Client: A tryptophan stands out at this site, set in a helix among acidic loops. The target is a DUF3617 family protein from Paracoccaceae, possibly just one domain, and the binder is an antibody Fv.

Target: MKRYILATALLASPVFAEVPPWVGIWTADPDWCQYAELIGGHDPAPIRITQTEVSGLENNCSITGVRSNAQKQYWELTLSCSGEGEQYQDTALLMLDGDDTLWRWFGRGDPFKFIRCEG

Starting binder: VH: QVQLKQSGPGLVQPSQSLSITCTVSGFSLSKFNVHWVRQSPGKGLEWLGVIYFNGETHYNTPFTSRLSINKDNSKSQVFFKMNSLQSNDTAIYYCARTRGQFASGIAYWGQGTLVTVSA VL: DILLTQSPVILSVSPGERVSFSCRASQSVSNYLHWYQQRTNGSPRLLIKYSFMLLDGIPSRFSGSGSGTDFTLSINSVESEDIADYYCQQRYSKLSTFGAGTKLELK

Co-folded model of the target and the binder:
Amino acid sequence: MKRYILATALLASPVFAEVPPWVGIWTADPDWCQYAELIGGHDPAPIRITQTEVSGLENNCSITGVRSNAQKQYWELTLSCSGEGEQYQDTALLMLDGDDTLWRWFGRGDPFKFIRCEG
Amino acid sequence: QVQLKQSGPGLVQPSQSLSITCTVSGFSLSKFNVHWVRQSPGKGLEWLGVIYFNGETHYNTPFTSRLSINKDNSKSQVFFKMNSLQSNDTAIYYCARTRGQFASGIAYWGQGTLVTVSA
Amino acid sequence: DILLTQSPVILSVSPGERVSFSCRASQSVSNYLHWYQQRTNGSPRLLIKYSFMLLDGIPSRFSGSGSGTDFTLSINSVESEDIADYYCQQRYSKLSTFGAGTKLELK
């Protein structure tokens, strides 16, 4: 009599010690925070950054890697993005200033300034 | 592919109304906003208003009393109506869609509808 | 309303010259300023989004810079196909506005 053991490869979700400080709803103008539930449709709207996704800047991106400096002041997010029928790789260079200001630099020009929306 | 096709041109008598139908394909009106822009020899490009994915509208201040934008998501149609036309309303009228969210640029334009208001 | 002032009204240049287009906003629009090209008898064409980001398919001779109130579009070596009107647009406000445009012509 053969017993088949189904090895369920259910990986437990990674347990993070703490939520990264760059996670949140971020906006160029505080008046856009009212549209946080409408990210994906409304224009204007804030952007959303979760532990696994960046969305709202004309695309949706999965976060495939995170690097930071030792002092946890800036981060490099490796992104796999889709938008307007294209798939591509990208990088988000993030810097926090206090609890409520996020800067994102796109490798040239002035960085984008974001303000945290209150939940 | 994203397309916006506008109903044909018109000669309009002073004080009469203008109606333009914009039929869209390649995207859902329940997910994207549609803007209206006109262009005249004296004023260049002039933003007229927007209908949001959720049906809310916002009109440029000079047009709030005489402009109405509606849509039918199931028919993929946006309806532009402007009342009380005068000779300075002679222009090419465009319906257009942004690339995405977060105050994005307008990447997709209809072919334009030439409207001539006789003197 | 946020007023966008484009200058000059007309640029007359020879092929191969560098040109710059100015757009000034009456108040800060952060990075939410877009540039359009319009050739004779054409619909507007989005060239540059968010002040400095070139759209795919736009020649690398085009560039944009600025944030806040002062913005510049540049062509580092004008070609005859660049003859067009150029417009800036802000989308920071719900009441979007365009500049009056700058005409680029050959001379």

Consultant: Every structure and binding effect here is computed, not measured. Numbering is sequential along each chain. Binder residues are marked VH or VL, and unmarked ones belong to the target.

Client: Rate VH Arg99→Lys + VH Gly100→Glu + VL Asn31→Asp + VL Arg91→Tyr: helps, hurts, or neutral?

Consultant: It is predicted to hurt badly, leaving no reliable pose. In the parent, our best design so far, VH Arg99 forms a salt bridge with Glu58, VL Arg91 forms one with Asp43, and VL Asn31 rests on Phe112. Removing a positive charge and adding acids probably suits this acidic surface poorly, though no single replacement can be blamed.

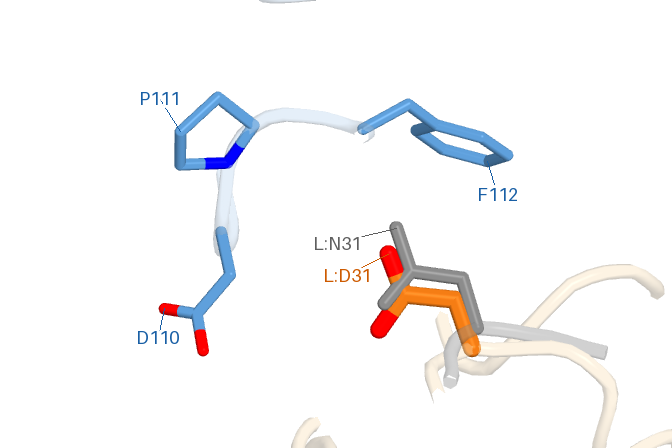
VL Asn31→Asp, overlaid on the parent's pose near Asp110, Pro111 and Phe112, with the old side chain gray, the new one orange and target residues blue. Here and below, any dashes link polar atoms that lie close in one sampled model; a bond that most other predictions lack is treated as absent in the text.

Client: Consider VH Phe53→Val + VL Tyr50→Arg. Does it raise, lower, or preserve binding?

Consultant: It lowers predicted binding sharply, with no dependable pose. VH Phe53 lies against Leu38, Gly41 and His42, while VL Tyr50 hydrogen-bonds to Glu58 and leans on Phe112. Arginine complements the site's charge but may be a poor substitute for that ring. The two replacements' effects cannot be separated.

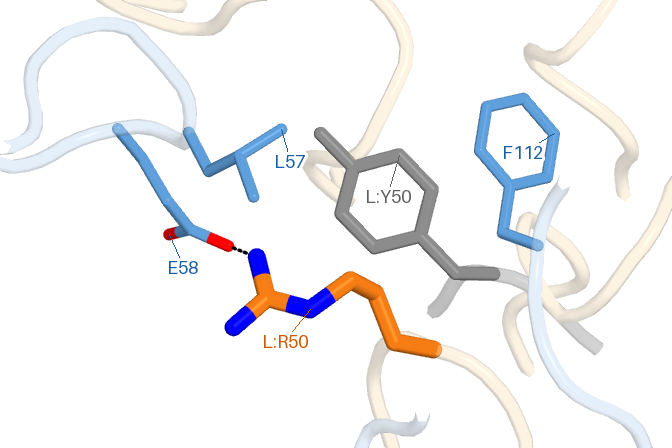
VL Tyr50→Arg beside Leu57, Glu58 and Phe112.

Client: With VL Asn31→Thr + VL Met53→Asp, would the complex be more or less stable?

Consultant: Much less stable in the model, and the pose is uncertain. Both original residues touch Phe112, and VL Met53 also covers Phe106. A carboxylate against those rings would plausibly be costly, although the threonine may contribute.

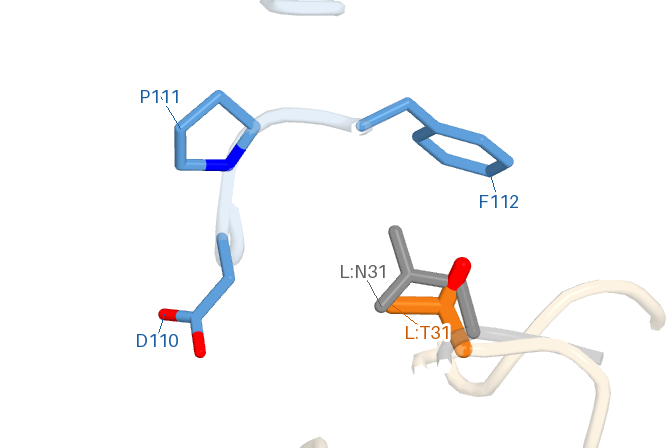
VL Asn31→Thr, overlaid on the parent's pose near Asp110, Pro111 and Phe112.

Client: Does VH Arg97→Asn + VH Ala103→Tyr weaken the binder's hold?

Consultant: Yes, the predicted hold is reduced. VH Arg97 pairs with Glu84, whereas asparagine finds no lasting partner. The tyrosine keeps alanine's contact with Trp32 and reaches Pro44, but the backbone hydrogen bond to Asp43 disappears. So do the links from VH Arg99 to Glu58 and VH Tyr108 to Glu84. The added packing apparently cannot repay these polar losses.

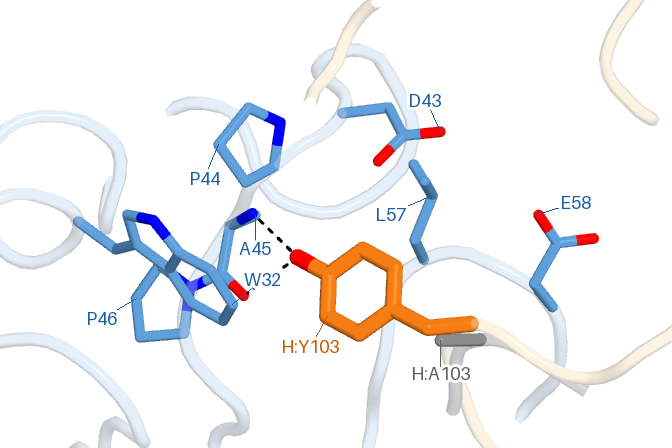
VH Ala103→Tyr near Trp32, Asp43 and Pro44, with the parent overlaid on the mutant's pose.

Client: What does VH Asn33→Arg do to binding?

Consultant: Decline, as predicted. Asparagine only grazes Gly41 to Asp43, while arginine gains a salt bridge and a hydrogen bond with Asp43. Contacts shift elsewhere, including VH Ala103 leaving Trp32, but they do not clearly explain the drop.

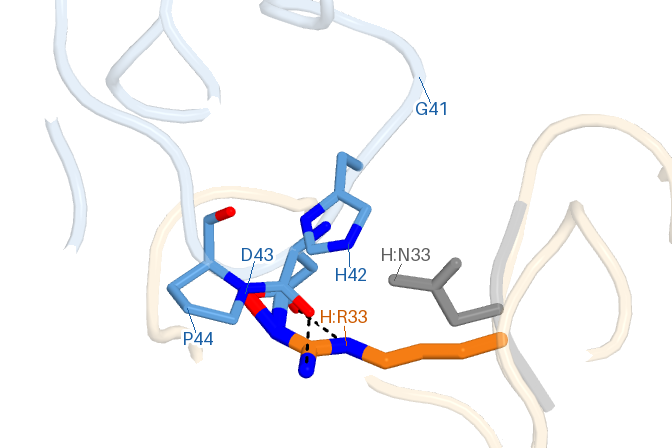
VH Asn33→Arg beside Gly41, His42, Asp43 and Pro44.

Client: Does VH Phe102→Gly help, hurt, or make no difference?

Consultant: It helps predicted binding and becomes the parent. This CDR-H3 phenylalanine contacts Trp32, Pro46, Ile47, Leu57 and Phe114, whereas glycine hardly meets the target. Some packing is lost elsewhere too, but VH Tyr52 now hydrogen-bonds to the Asp43 backbone, VL Tyr50 reaches Leu57 and VL Phe52 reaches Gly109. Removing the ring may let the surrounding loops settle better.

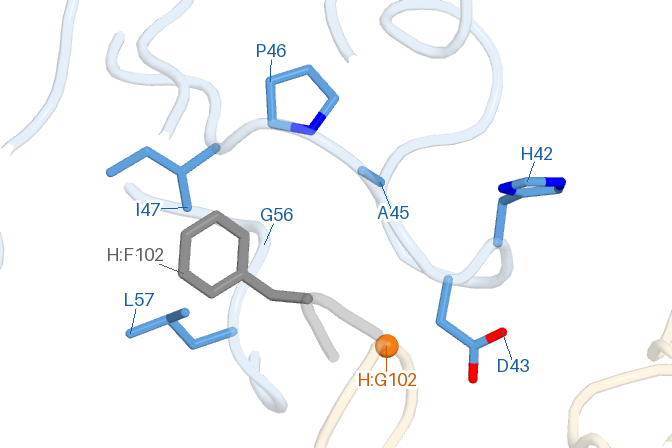
VH Phe102→Gly near Asp43, Pro46, Ile47 and Leu57.

Client: Consider VH Thr98→Val + VL Asn31→Gln. Does binding rise, fall, or hold?

Consultant: Predicted binding rises, and both replacements carry forward. The longer glutamine keeps the Phe112 contact and hydrogen-bonds to the backbone of Asp110 and Pro111. VH position 98 only skims Glu84 either way, but the nearby VH Gly100 backbone gains a hydrogen bond to it. Either replacement could be responsible.

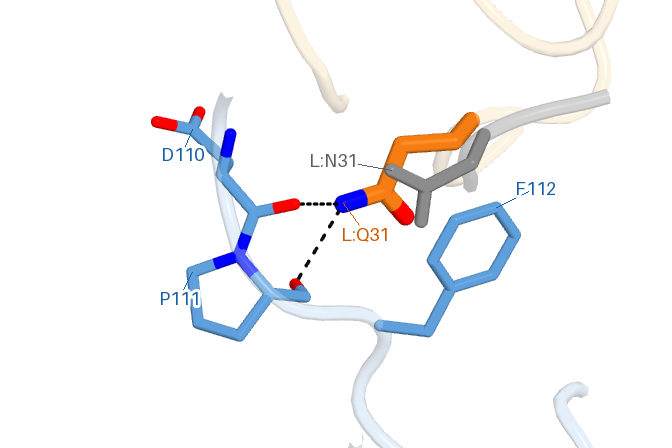
VL Asn31→Gln beside Asp110, Pro111 and Phe112.

Client: If VH Tyr52→Lys + VH Gly102→Ile + VH Tyr108→Arg + VL Tyr50→Asn went in, would the complex be more or less stable?

Consultant: Far less stable by prediction, with no trustworthy pose. The parent's tyrosines combine packing with hydrogen bonding: VH Tyr52 at His42 and Asp43, VH Tyr108 at Glu84, and VL Tyr50 at Leu57. Extra positive charge seems not to replace that, and isoleucine may crowd the space glycine leaves.

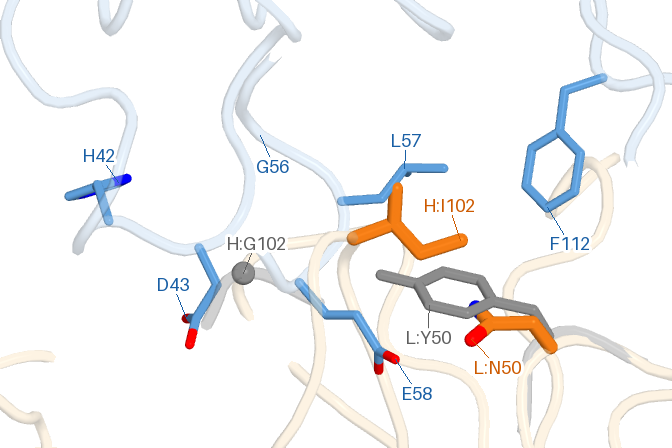
VH Gly102→Ile and VL Tyr50→Asn, overlaid on the parent's pose near Asp43, Leu57, Glu58 and Phe112.

Client: Does VL Gln31→Leu + VL Tyr32→Lys loosen the grip?

Consultant: Yes, the modelled grip is greatly weakened, and no convincing pose emerges. Leucine's side chain cannot make glutamine's hydrogen bonds to Asp110 and Pro111, and lysine removes the ring lying on Ala28 and Trp32. Either loss in CDR-L1 could matter.

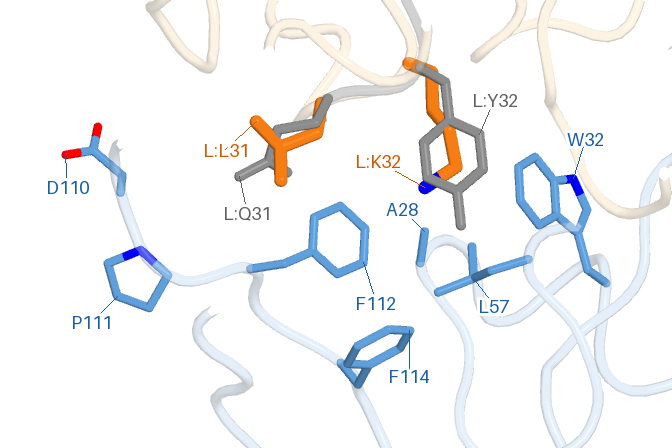
VL Tyr32→Lys and VL Gln31→Leu near Ala28, Trp32, Asp110, Pro111 and Phe112.

Client: Give me a verdict on VH Asn33→Arg on the present parent.

Consultant: Decline, and the predicted drop is large. Here asparagine hydrogen-bonds to the Gly41 backbone. Arginine bonds to the Gly40 backbone instead and touches Asp43 without a salt bridge. Its bulk may fit poorly here, but that exchange hardly explains so large a loss.

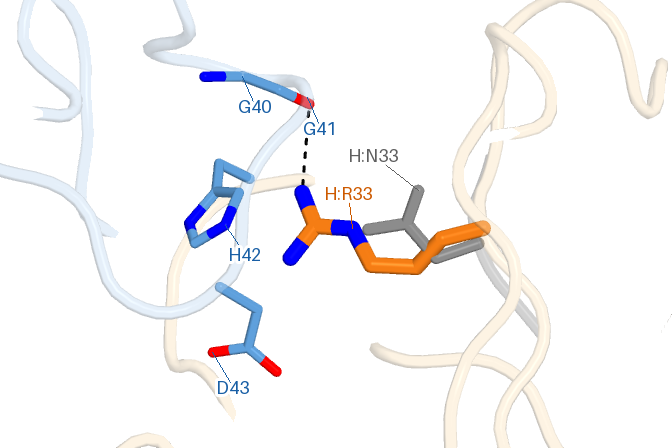
VH Asn33→Arg beside Gly40, Gly41, His42 and Asp43.

Client: Rate VL Lys94→Pro: helpful, harmful, or neutral?

Consultant: Neutral in the prediction, so the parent stays. Proline keeps lysine's contact with Pro44 but drops its hydrogen bond to Tyr35, suggesting that bond contributes little.

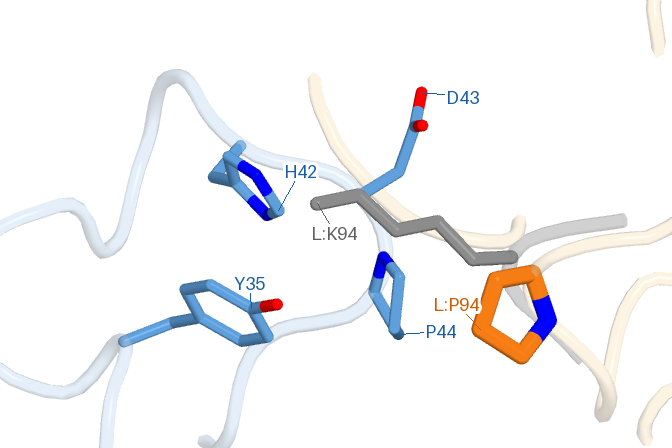
VL Lys94→Pro beside Tyr35 and Pro44.

Client: And does VL Lys94→Leu raise, lower, or preserve binding?

Consultant: It roughly preserves predicted binding and is not adopted. Leucine likewise touches Pro44 without bonding to Tyr35, so this CDR-L3 position appears not to need a charge.

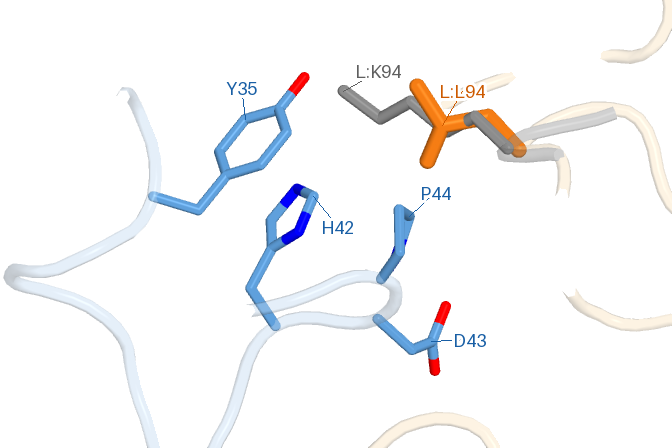
VL Lys94→Leu beside Tyr35 and Pro44.

Client: Would VH Asn33→Arg + VH Phe53→Val + VH Ala103→Ser + VL Tyr92→Phe make the complex more or less stable?

Consultant: More stable, the model says, and this mutant becomes the parent. Arginine trades the Gly41 hydrogen bond for a salt bridge with Asp43, and VH Arg99 gains one with Glu86. Valine largely withdraws from Gly41, and serine, like alanine, makes only glancing contact. VL Phe92 still rests on Asp29 and Trp32 but lacks tyrosine's hydrogen bond to Asp29, and VL Lys94 releases Tyr35. Since VH Arg33 alone is unfavorable, its neighbors may make room for it, but the gain belongs to the combination.

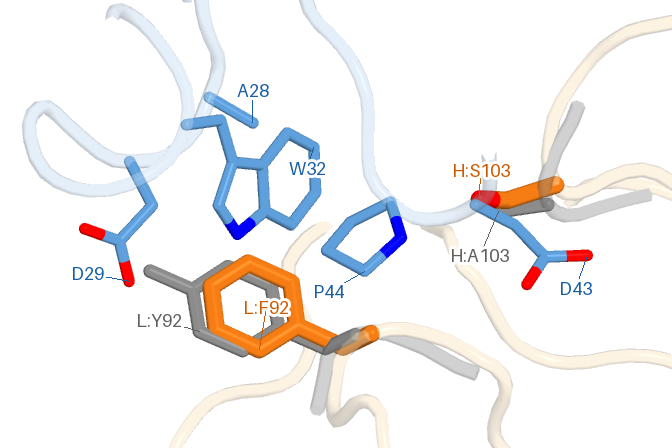
VL Tyr92→Phe and VH Ala103→Ser near Asp29, Trp32, Asp43 and Pro44.

Client: Does VH Ser30→Thr + VH Arg33→Asn + VL Gln31→Asn + VL Tyr32→Phe reduce the hold?

Consultant: No, the predicted hold is about the same, and the parent stays. VH position 30 makes no stable contact either way. VH Asn33 replaces the Asp43 salt bridge with a hydrogen bond, VL Asn31 keeps the Asp110 bond but loses Pro111, and VL Phe32 covers Ala28, Trp32 and Leu57 as tyrosine does. Other changes seem to balance: VH Arg99 loses Glu86, for example, while VH Gln101 bonds to the Gly40 backbone.

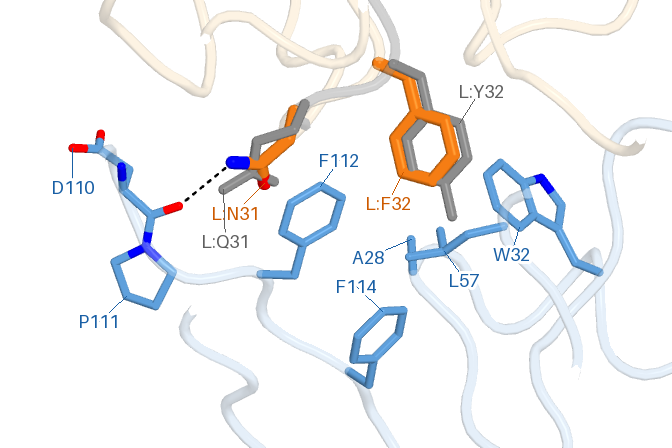
VL Tyr32→Phe and VL Gln31→Asn near Trp32, Leu57, Asp110 and Phe112.

Client: Which design is best overall?

Consultant: The current parent, predicted to bind far better than the start, with a confidently modelled interface. It carries VH Asn33→Arg + VH Phe53→Val + VH Thr98→Val + VH Phe102→Gly + VH Ala103→Ser + VL Asn31→Gln + VL Tyr92→Phe.

Final binder: VH: QVQLKQSGPGLVQPSQSLSITCTVSGFSLSKFRVHWVRQSPGKGLEWLGVIYVNGETHYNTPFTSRLSINKDNSKSQVFFKMNSLQSNDTAIYYCARVRGQGSSGIAYWGQGTLVTVSA VL: DILLTQSPVILSVSPGERVSFSCRASQSVSQYLHWYQQRTNGSPRLLIKYSFMLLDGIPSRFSGSGSGTDFTLSINSVESEDIADYYCQQRFSKLSTFGAGTKLELK

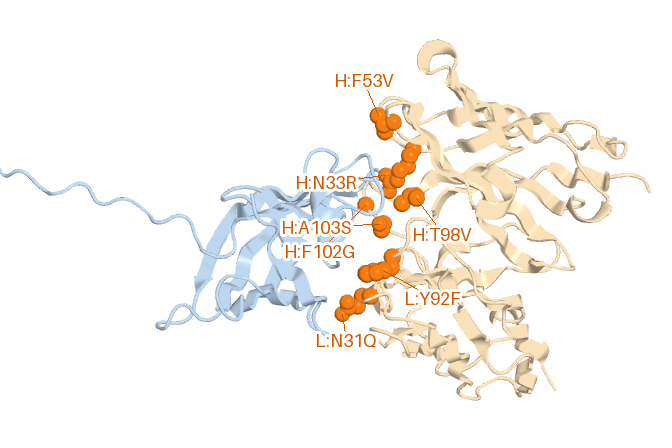
The whole final complex, with the target pale blue, the binder pale orange and side chains that differ from the start as orange spheres.

Client: What does this target want from a binder?

Consultant: The predictions favor positive partners for its acids: VH Arg97 for Glu84, VH Arg99 and VL Lys49 for Glu58, and VL Arg91 for Asp43. They favor tyrosines that both pack and hydrogen-bond at VH 52, VH 108 and VL 50, rings at VL 32 and VL 92 against Trp32, and nonpolar VL Phe52 and VL Met53 over Phe106 and Phe112. An amide suits VL 31, beside the Asp110 backbone, and glycine beats phenylalanine at VH 102. VL 94 is tolerant, while VH Arg33 depends on its context.

Though the evidence comes mostly from combined replacements, the predictions argue against adding acids, trading the interface tyrosines for charged side chains, or assuming that more contacts mean a better binder.